# Mutating a nanobody against a Rhabditida Ig-like domain

The target is an Ig-like domain-containing protein from Rhabditida, possibly a single domain of it: MEDTAGRSYIRLTSYLAPEVNRTVGQQIRYKCEAAGSPKPVFSWKRNNVPLERRPNIKVRNKDHFSRLTIVDLEVLNSGFYECIATNSAGTVKTGSKLKNKYVWSKRCVRHLEVPETIEL

The starting binder is a nanobody: QVQLQESGGGLVQPGGSLRLSCAASGSVSRILFMGWYRQPPGKQREWVATIDTEGNTYYADSVKGRFAISRDNAKNTVYLQMNDLKPEDTAVYYCNASLRYTDSWGQGTQVTVSS

The predicted pose of the binder on its target:
């Protein structure tokens, strides 16, 4: 149903943090909010690639927002995440660079050339 | 405010090769990713390949090992080298430029793989 004056529209009402740092094993929750008429449809991408379904990745879509939760973060989950909201008025999006670091420990490392923080 | 122009499509036999080009103009410094999508006959548009500003490349499983995306920053042009083409690769191929808050799309170029 078109809102107010009967015209289609879409706009973001919240934005993802531009950058987020986490440690392997932690979690992240992104919430992306948009207003629109017709109601927006949400989707997610990582590195501009449609987000792959995995057991540790959950997406919850509602009329006015989408929430992306990634538990047990791995270095492979690092990347540029985008929330895309679309209706007949157009597409709007917001993005966040997520960097997950392995916590370096001398007991865990046998390779002297490996830096203190490893991104894989 | 980014304009995209594709070229390089055509008719090719199975096993053949084509190279698609996409020239970008306008606010090109704002582009975060460039990529290719395709729309097979009677199907929805599907993602094919992406390249970022650092040169990292990403591919759909159906084209890995056969397609290669690359760019020439001096010409603001992205290429899709398509090798070992199969009939299922037949589609209209669209160039995409991803900006922070929106996307731009080319008009598409037809690729037909047929005996």
């Amino acid at each position: 149903m078109e809102d107010t004056a009967g015209r289609s529209y879409i706009r973001l009402t919240s934005y993802l943090a531009p950058e987020v740092n986490r440690t392997v094993g932690q979690q992240i929750r992104y919430k992306c909010e948009a207003a629109g008429s017709p109601k927006p449809v949400f989707s997610w991408k990582r590195n501009n690639v449609p987000l792959e379904r995995r057991p540790n990745i959950k997406v919850r879509n509602k009329d006015h927002f989408s929430r992306l939760t990634i538990v047990d973060l791995e270095v492979l989950n690092s990347g540029f995440y985008e929330c895309i909201a679309t209706n007949s008025a157009g597409t709007v999006k917001t993005g966040s660079k997520l960097k997950n670091k392995y916590v370096w420990s001398k007991r865990c490392v046998r390779h002297l050339e490996v830096p203190e923080t490893i991104e894989l | 405010q980014v304009q995209l122009q594709e070229s390089g499509g055509g008719l090719v036999q199975p096993g053949g090769s084509l190279r698609l080009s996409c020239a970008a103009s306008g606010s090109v410094s704002r582009i975060l990713f460039m990529g290719w999508y395709r729309q097979p006959p009677g199907k929805q548009r599907e993602w094919v390949a992406t390249i970022d500003t650092e040169g990292n490349t990403y591919y759909a499983d159906s084209v890995k090992g056969r397609f290669a995306i690359s760019r020439d920053n001096a010409k603001n042009t992205v290429y899709l080298q398509m090798n070992d083409l199969k009939p299922e690769d037949t589609a209209v191929y669209y160039c995409n430029a991803s900006l922070r808050y929106t996307d731009s799309w080319g008009q598409g170029t037809q690729v037909t793989v047929s005996s």

Numbering runs sequentially along each chain, without an antibody scheme. The site combines target strand residues, including K45, F80, E82 and K93, with the N47–P50 loop and the loop around Y15. The nanobody meets it with all three CDRs and two framework residues: Y37 hydrogen-bonds to target K45, and W47 rests on target V49 and P50.

All structures and effects here are computed predictions and may not reflect real binding. Each design is compared with the baseline, the best sequence so far.

## 1. S98W

Binder S98, in CDR3, hydrogen-bonds to target N48, E82 and K93. For this binder, S98W is predicted to hinder binding severely. No reliable docking emerges, probably because a bulky indole cannot replace a small hydroxyl among these polar groups. Serine stays.

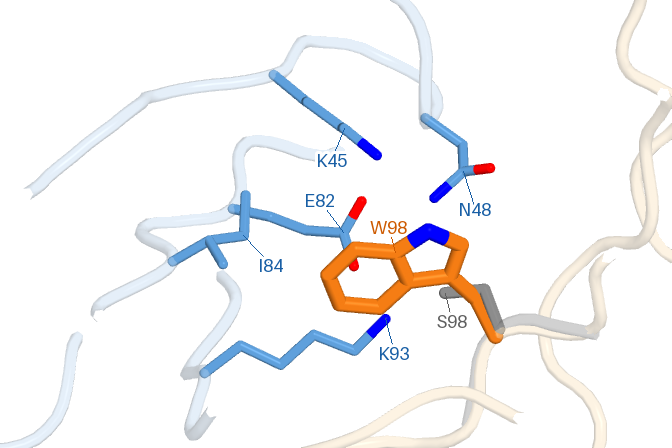
S98W overlaid on the baseline pose near target K45, N48, E82 and K93, with the old side chain gray, the new one orange and target residues blue. Each close-up shows one of several predicted models, with close polar atoms joined by dashes; the text counts only contacts that most of the models share.

## 2. Y101R

Binder Y101, also in CDR3, lies against target Y15. If I had to sum up the prediction for Y101R in a word, it'd be neutral. Arginine keeps the contact, perhaps because its flat guanidinium also suits an aromatic partner. The baseline retains tyrosine.

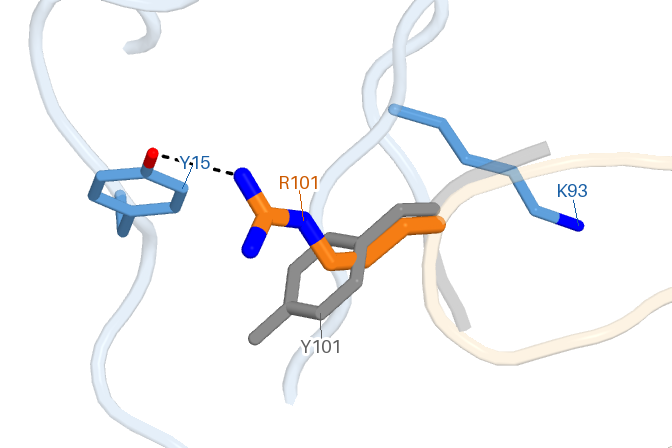
Y101R with target Y15 and K93.

## 3. L32G

In CDR1, binder L32 leans on target F80. If the binder takes on L32G, its predicted engagement with the target is impaired. Its placement becomes uncertain; I suspect the lost hydrophobic contact, though glycine may also loosen the loop. Leucine stays.

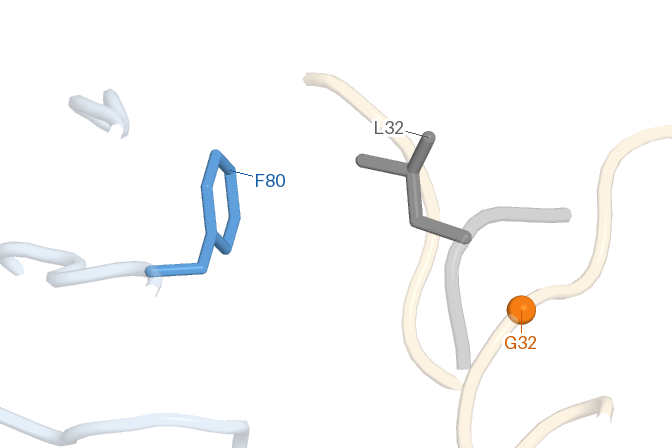
L32G beside target F80.

## 4. T50Q

Binder T50, in CDR2, sits against target N48 and hydrogen-bonds to its backbone. The change is T50Q, and the computed outcome for binding is a steep decline. The complex is no longer well defined. Glutamine can form hydrogen bonds, but is probably too long for so close an approach.

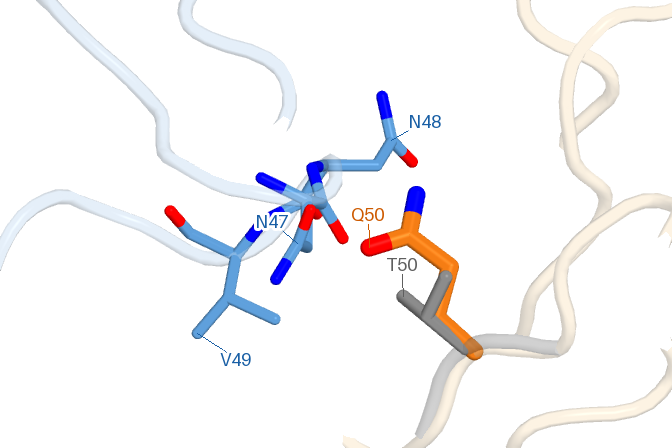
T50Q overlaid on the baseline pose, with target N47, N48 and V49.

## 5. T50Y

T50Y replaces the same threonine, still against target N48, with an aromatic residue. For this binder, the mutation is expected to hinder binding greatly. There is no dependable pose to inspect, but two chemically different, larger residues faring alike suggests limited room.

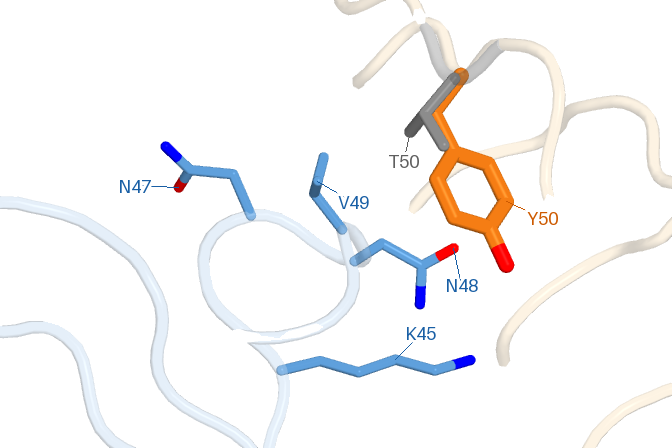
T50Y overlaid on the baseline pose, with target K45 and N47–V49.

## 6. F33Y

Binder F33, in CDR1, nestles against target N47, N48 and F80, bridging loop and strand. My summary of the prediction for F33Y would be much worse. One added hydroxyl leaves the docking unresolved, which suggests a closely fitted ring with no allowance for a polar tip. Phenylalanine stays.

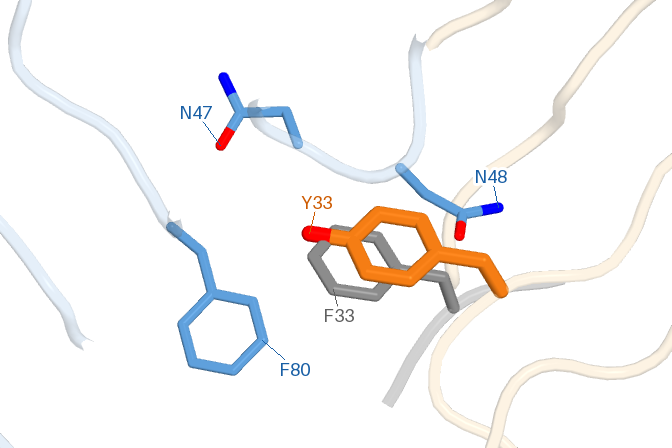
F33Y with target N47, N48 and F80.

## 7. T50S

T50S removes a methyl group from the binder threonine that bonds to the backbone of target N48. With this mutation, engagement with the target is predicted to be enhanced, and the design becomes the baseline.

S50 still touches and hydrogen-bonds to target N48. Elsewhere, binder S98 loses its bond to N48 but keeps those to target E82 and K93. My reading is that the loop favors a hydroxyl with minimal bulk behind it, which also fits the glutamine and tyrosine results.

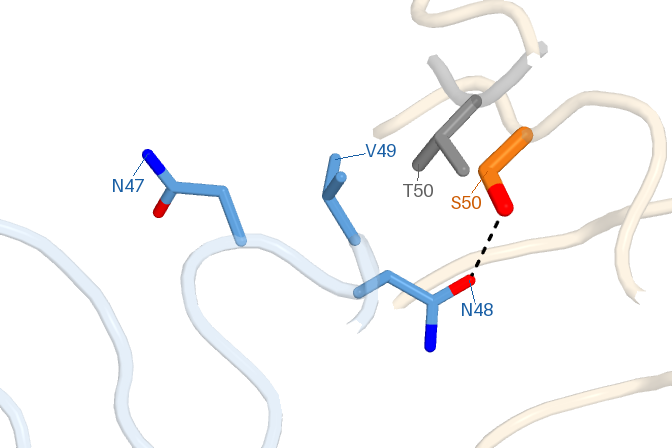
T50S with target N47, N48 and V49.

## 8. R100F

Binder R100, in CDR3, only grazes target P18, F80, K93, T94 and G95. We make the change R100F, and the modelled outcome for binding is a decline. The ring does settle against target F80 and G95, so closer packing alone is not enough. Arginine's charge or hydrogen-bonding capacity may matter, and it stays.

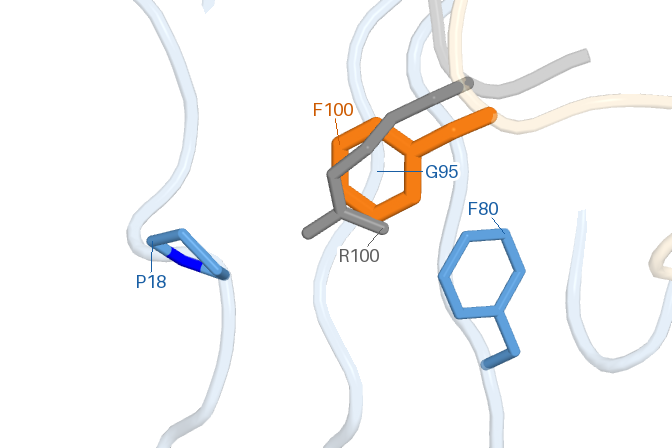
R100F with target P18, F80 and G95.

## 9. S98I

Binder S98 now hydrogen-bonds to target E82 and K93. In this background, S98I is predicted to hinder binding badly. The nanobody finds no convincing position, plausibly because a branched hydrocarbon crowds two charged residues while offering neither a side-chain hydrogen bond.

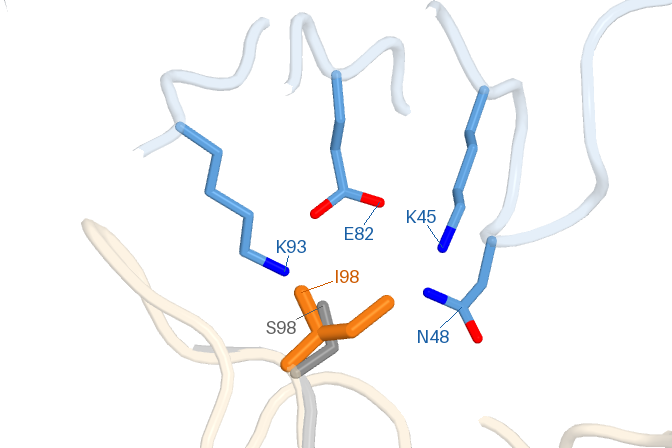
S98I overlaid on the baseline pose, with target K45, N48, E82 and K93.

## 10. S98E

S98E puts a carboxylate where the binder's serine links target E82 and K93. Summed up briefly, the prediction is far worse. The bound arrangement is unclear. Glutamate could in principle pair with K93, but it is longer than serine and may be repelled by E82.

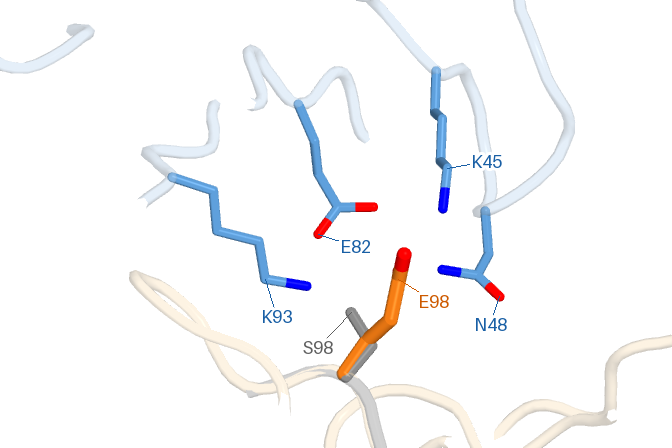
S98E overlaid on the baseline pose, with target K45, N48, E82 and K93.

## 11. S98G

S98G strips the side chain from the same binder partner of target E82 and K93. If the binder takes it on, engagement is expected to be strongly impaired. Again no trustworthy complex appears. Glycine cannot crowd anything, so I infer that serine contributes something itself, probably its hydroxyl and perhaps some backbone restraint.

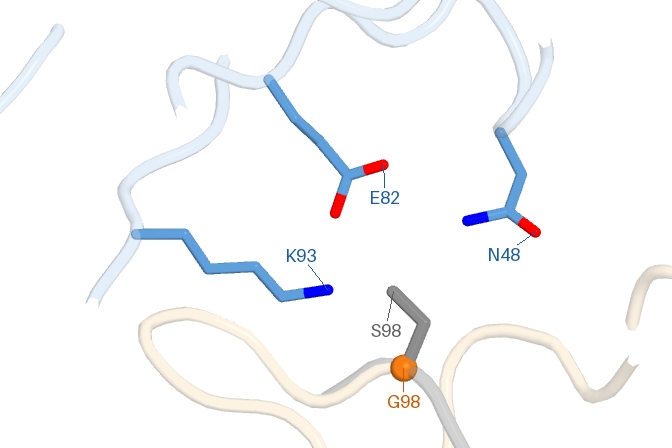
S98G overlaid on the baseline pose, with target N48, E82 and K93.

## 12. S98H

With S98H, the binder offers target E82 and K93 an imidazole in place of serine's hydroxyl. The computed outcome for binding is a large decline. The docking is too uncertain to assign contacts. Histidine can donate and accept hydrogen bonds, so this position seems to need small size and polarity together. The baseline keeps S98.

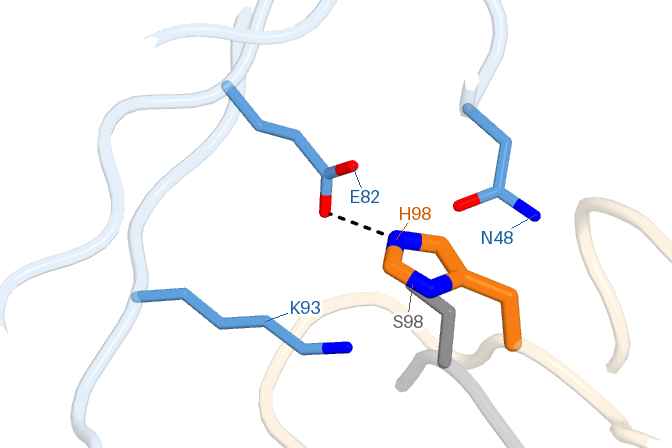
S98H with target N48, E82 and K93.

## 13. F33W

F33W enlarges the binder ring lying against target N47, N48 and F80. For this binder, the mutation is predicted to hinder binding sharply. No clear binding mode remains. As with tyrosine, being aromatic appears insufficient when the ring outgrows the space.

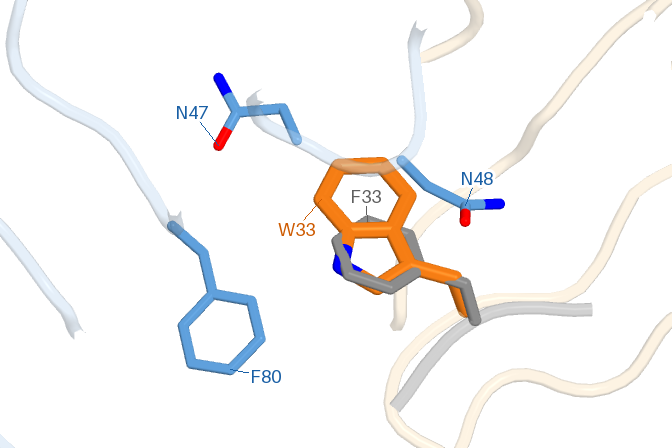
F33W with target N47, N48 and F80.

## 14. L99I

Binder L99, in CDR3, hydrogen-bonds through its backbone to target K93. In a word, the prediction for L99I is worse. The backbone bond survives, so the contacts don't explain the result. Branching next to the main chain may suit the loop less well. Leucine stays in the baseline.

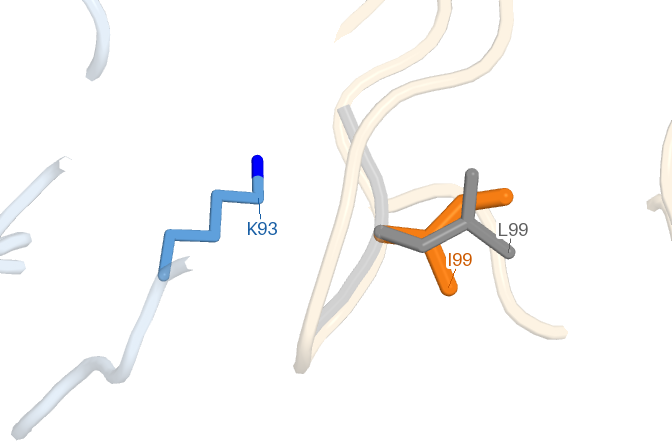
L99I beside target K93.

## 15. Y58T

Binder Y58, in CDR2, covers target N47 and V49. If the binder takes on Y58T, its modelled engagement is heavily impaired. It can no longer be placed with confidence, and threonine is probably too short to replace the broad face of the ring. Tyrosine stays.

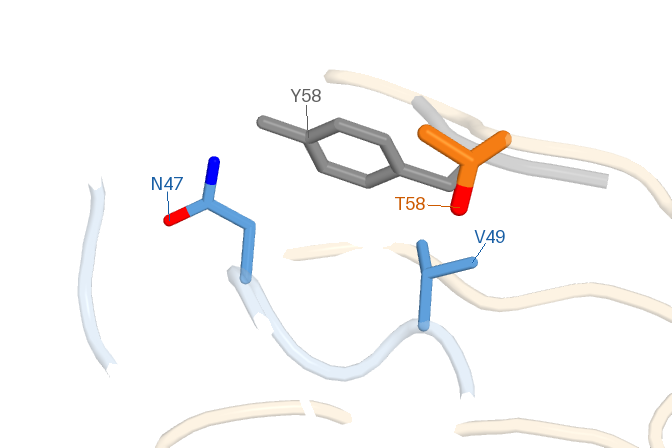
Y58T with target N47 and V49.

## 16. L32Q

L32Q swaps the binder leucine resting on target F80 for a polar residue of similar size. The predicted outcome for binding is a decline. Glutamine only brushes target F80 and E82. Together with the glycine result, this suggests that F80 needs a hydrophobic partner, and L32 remains.

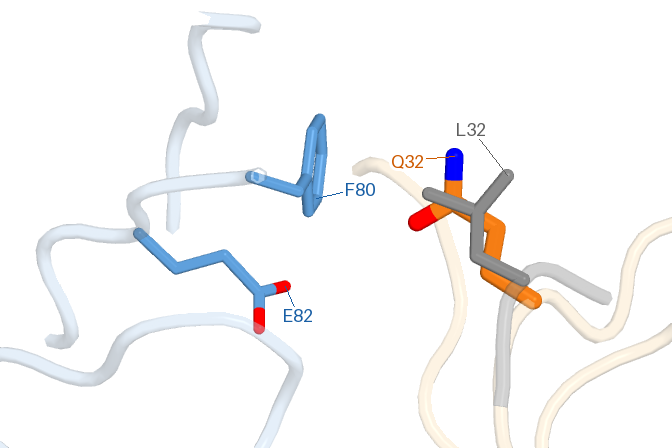
L32Q with target F80 and E82.

## 17. F33I

F33I exchanges the binder ring contacting target N47, N48 and F80 for a smaller, branched hydrocarbon. Here the mutation is expected to hinder binding severely. The pose is again unreliable. With tyrosine, tryptophan and isoleucine all rejected, phenylalanine's particular size and flat shape seem to matter.

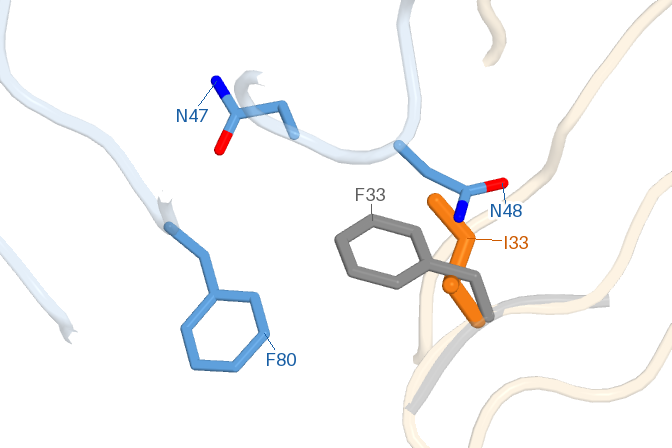
F33I overlaid on the baseline pose, with target N47, N48 and F80.

## 18. L99E

L99E puts a negative charge on the binder residue whose backbone bonds to target K93. If I had to sum up this prediction in a word, it'd be better, and the design becomes the baseline.

E99 keeps the backbone bond and adds no contact of its own. Its neighbor, binder R100, now hydrogen-bonds to the backbone of target P18 and lies against target P18 and F80. The benefit therefore looks indirect: glutamate, which lacks isoleucine's branch beside the main chain, may favor a CDR3 conformation that seats the arginine.

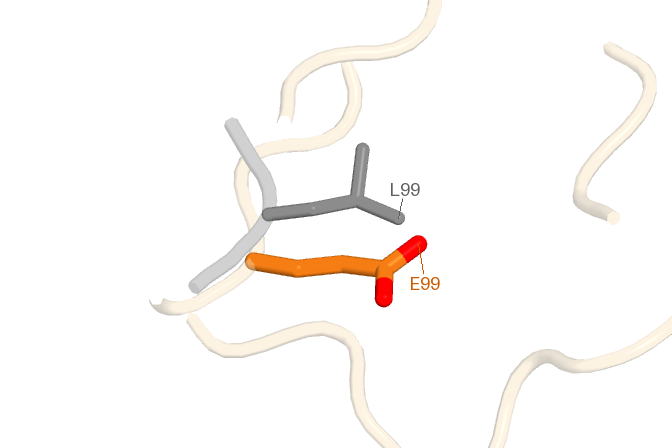
L99E, with no target residue near enough to be drawn.

## What this target wants

The best design carries T50S and L99E: QVQLQESGGGLVQPGGSLRLSCAASGSVSRILFMGWYRQPPGKQREWVASIDTEGNTYYADSVKGRFAISRDNAKNTVYLQMNDLKPEDTAVYYCNASERYTDSWGQGTQVTVSS

It is predicted to be far better than the starting nanobody, although the modelled interface is only moderately certain.

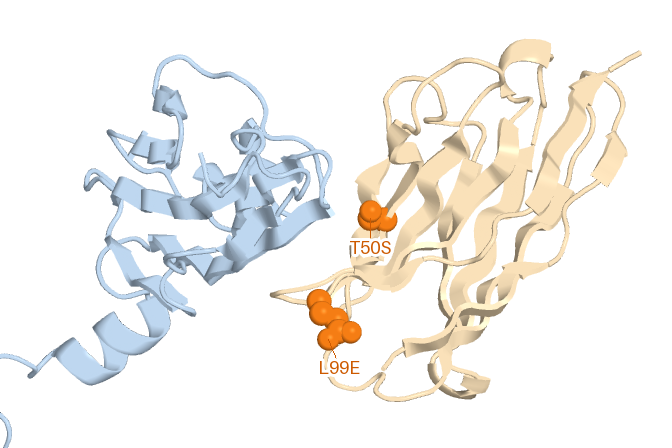
The whole final complex, with the target pale blue, the binder pale orange, and S50 and E99 as orange spheres.

Around the target's N47–P50 loop and F80, the predictions favor a close fit: phenylalanine at binder position 33, a broad ring at 58, hydrophobic leucine at 32 and a small hydroxyl-bearing residue, preferably serine, at 50. Binder Y37 and W47, and the salt bridge from binder D103 to target K93, are present in both the starting and best designs but are untested.

In CDR3, they favor serine at 98 facing target E82 and K93, glutamate at 99, and arginine at 100 reaching the backbone of target P18 and G95. Binder position 101 accepts tyrosine or arginine against target Y15.

They argue against adding bulk at 50, replacing S98 or F33, shrinking Y58, losing the hydrophobic side chain at 32, and placing isoleucine at 99 or phenylalanine at 100.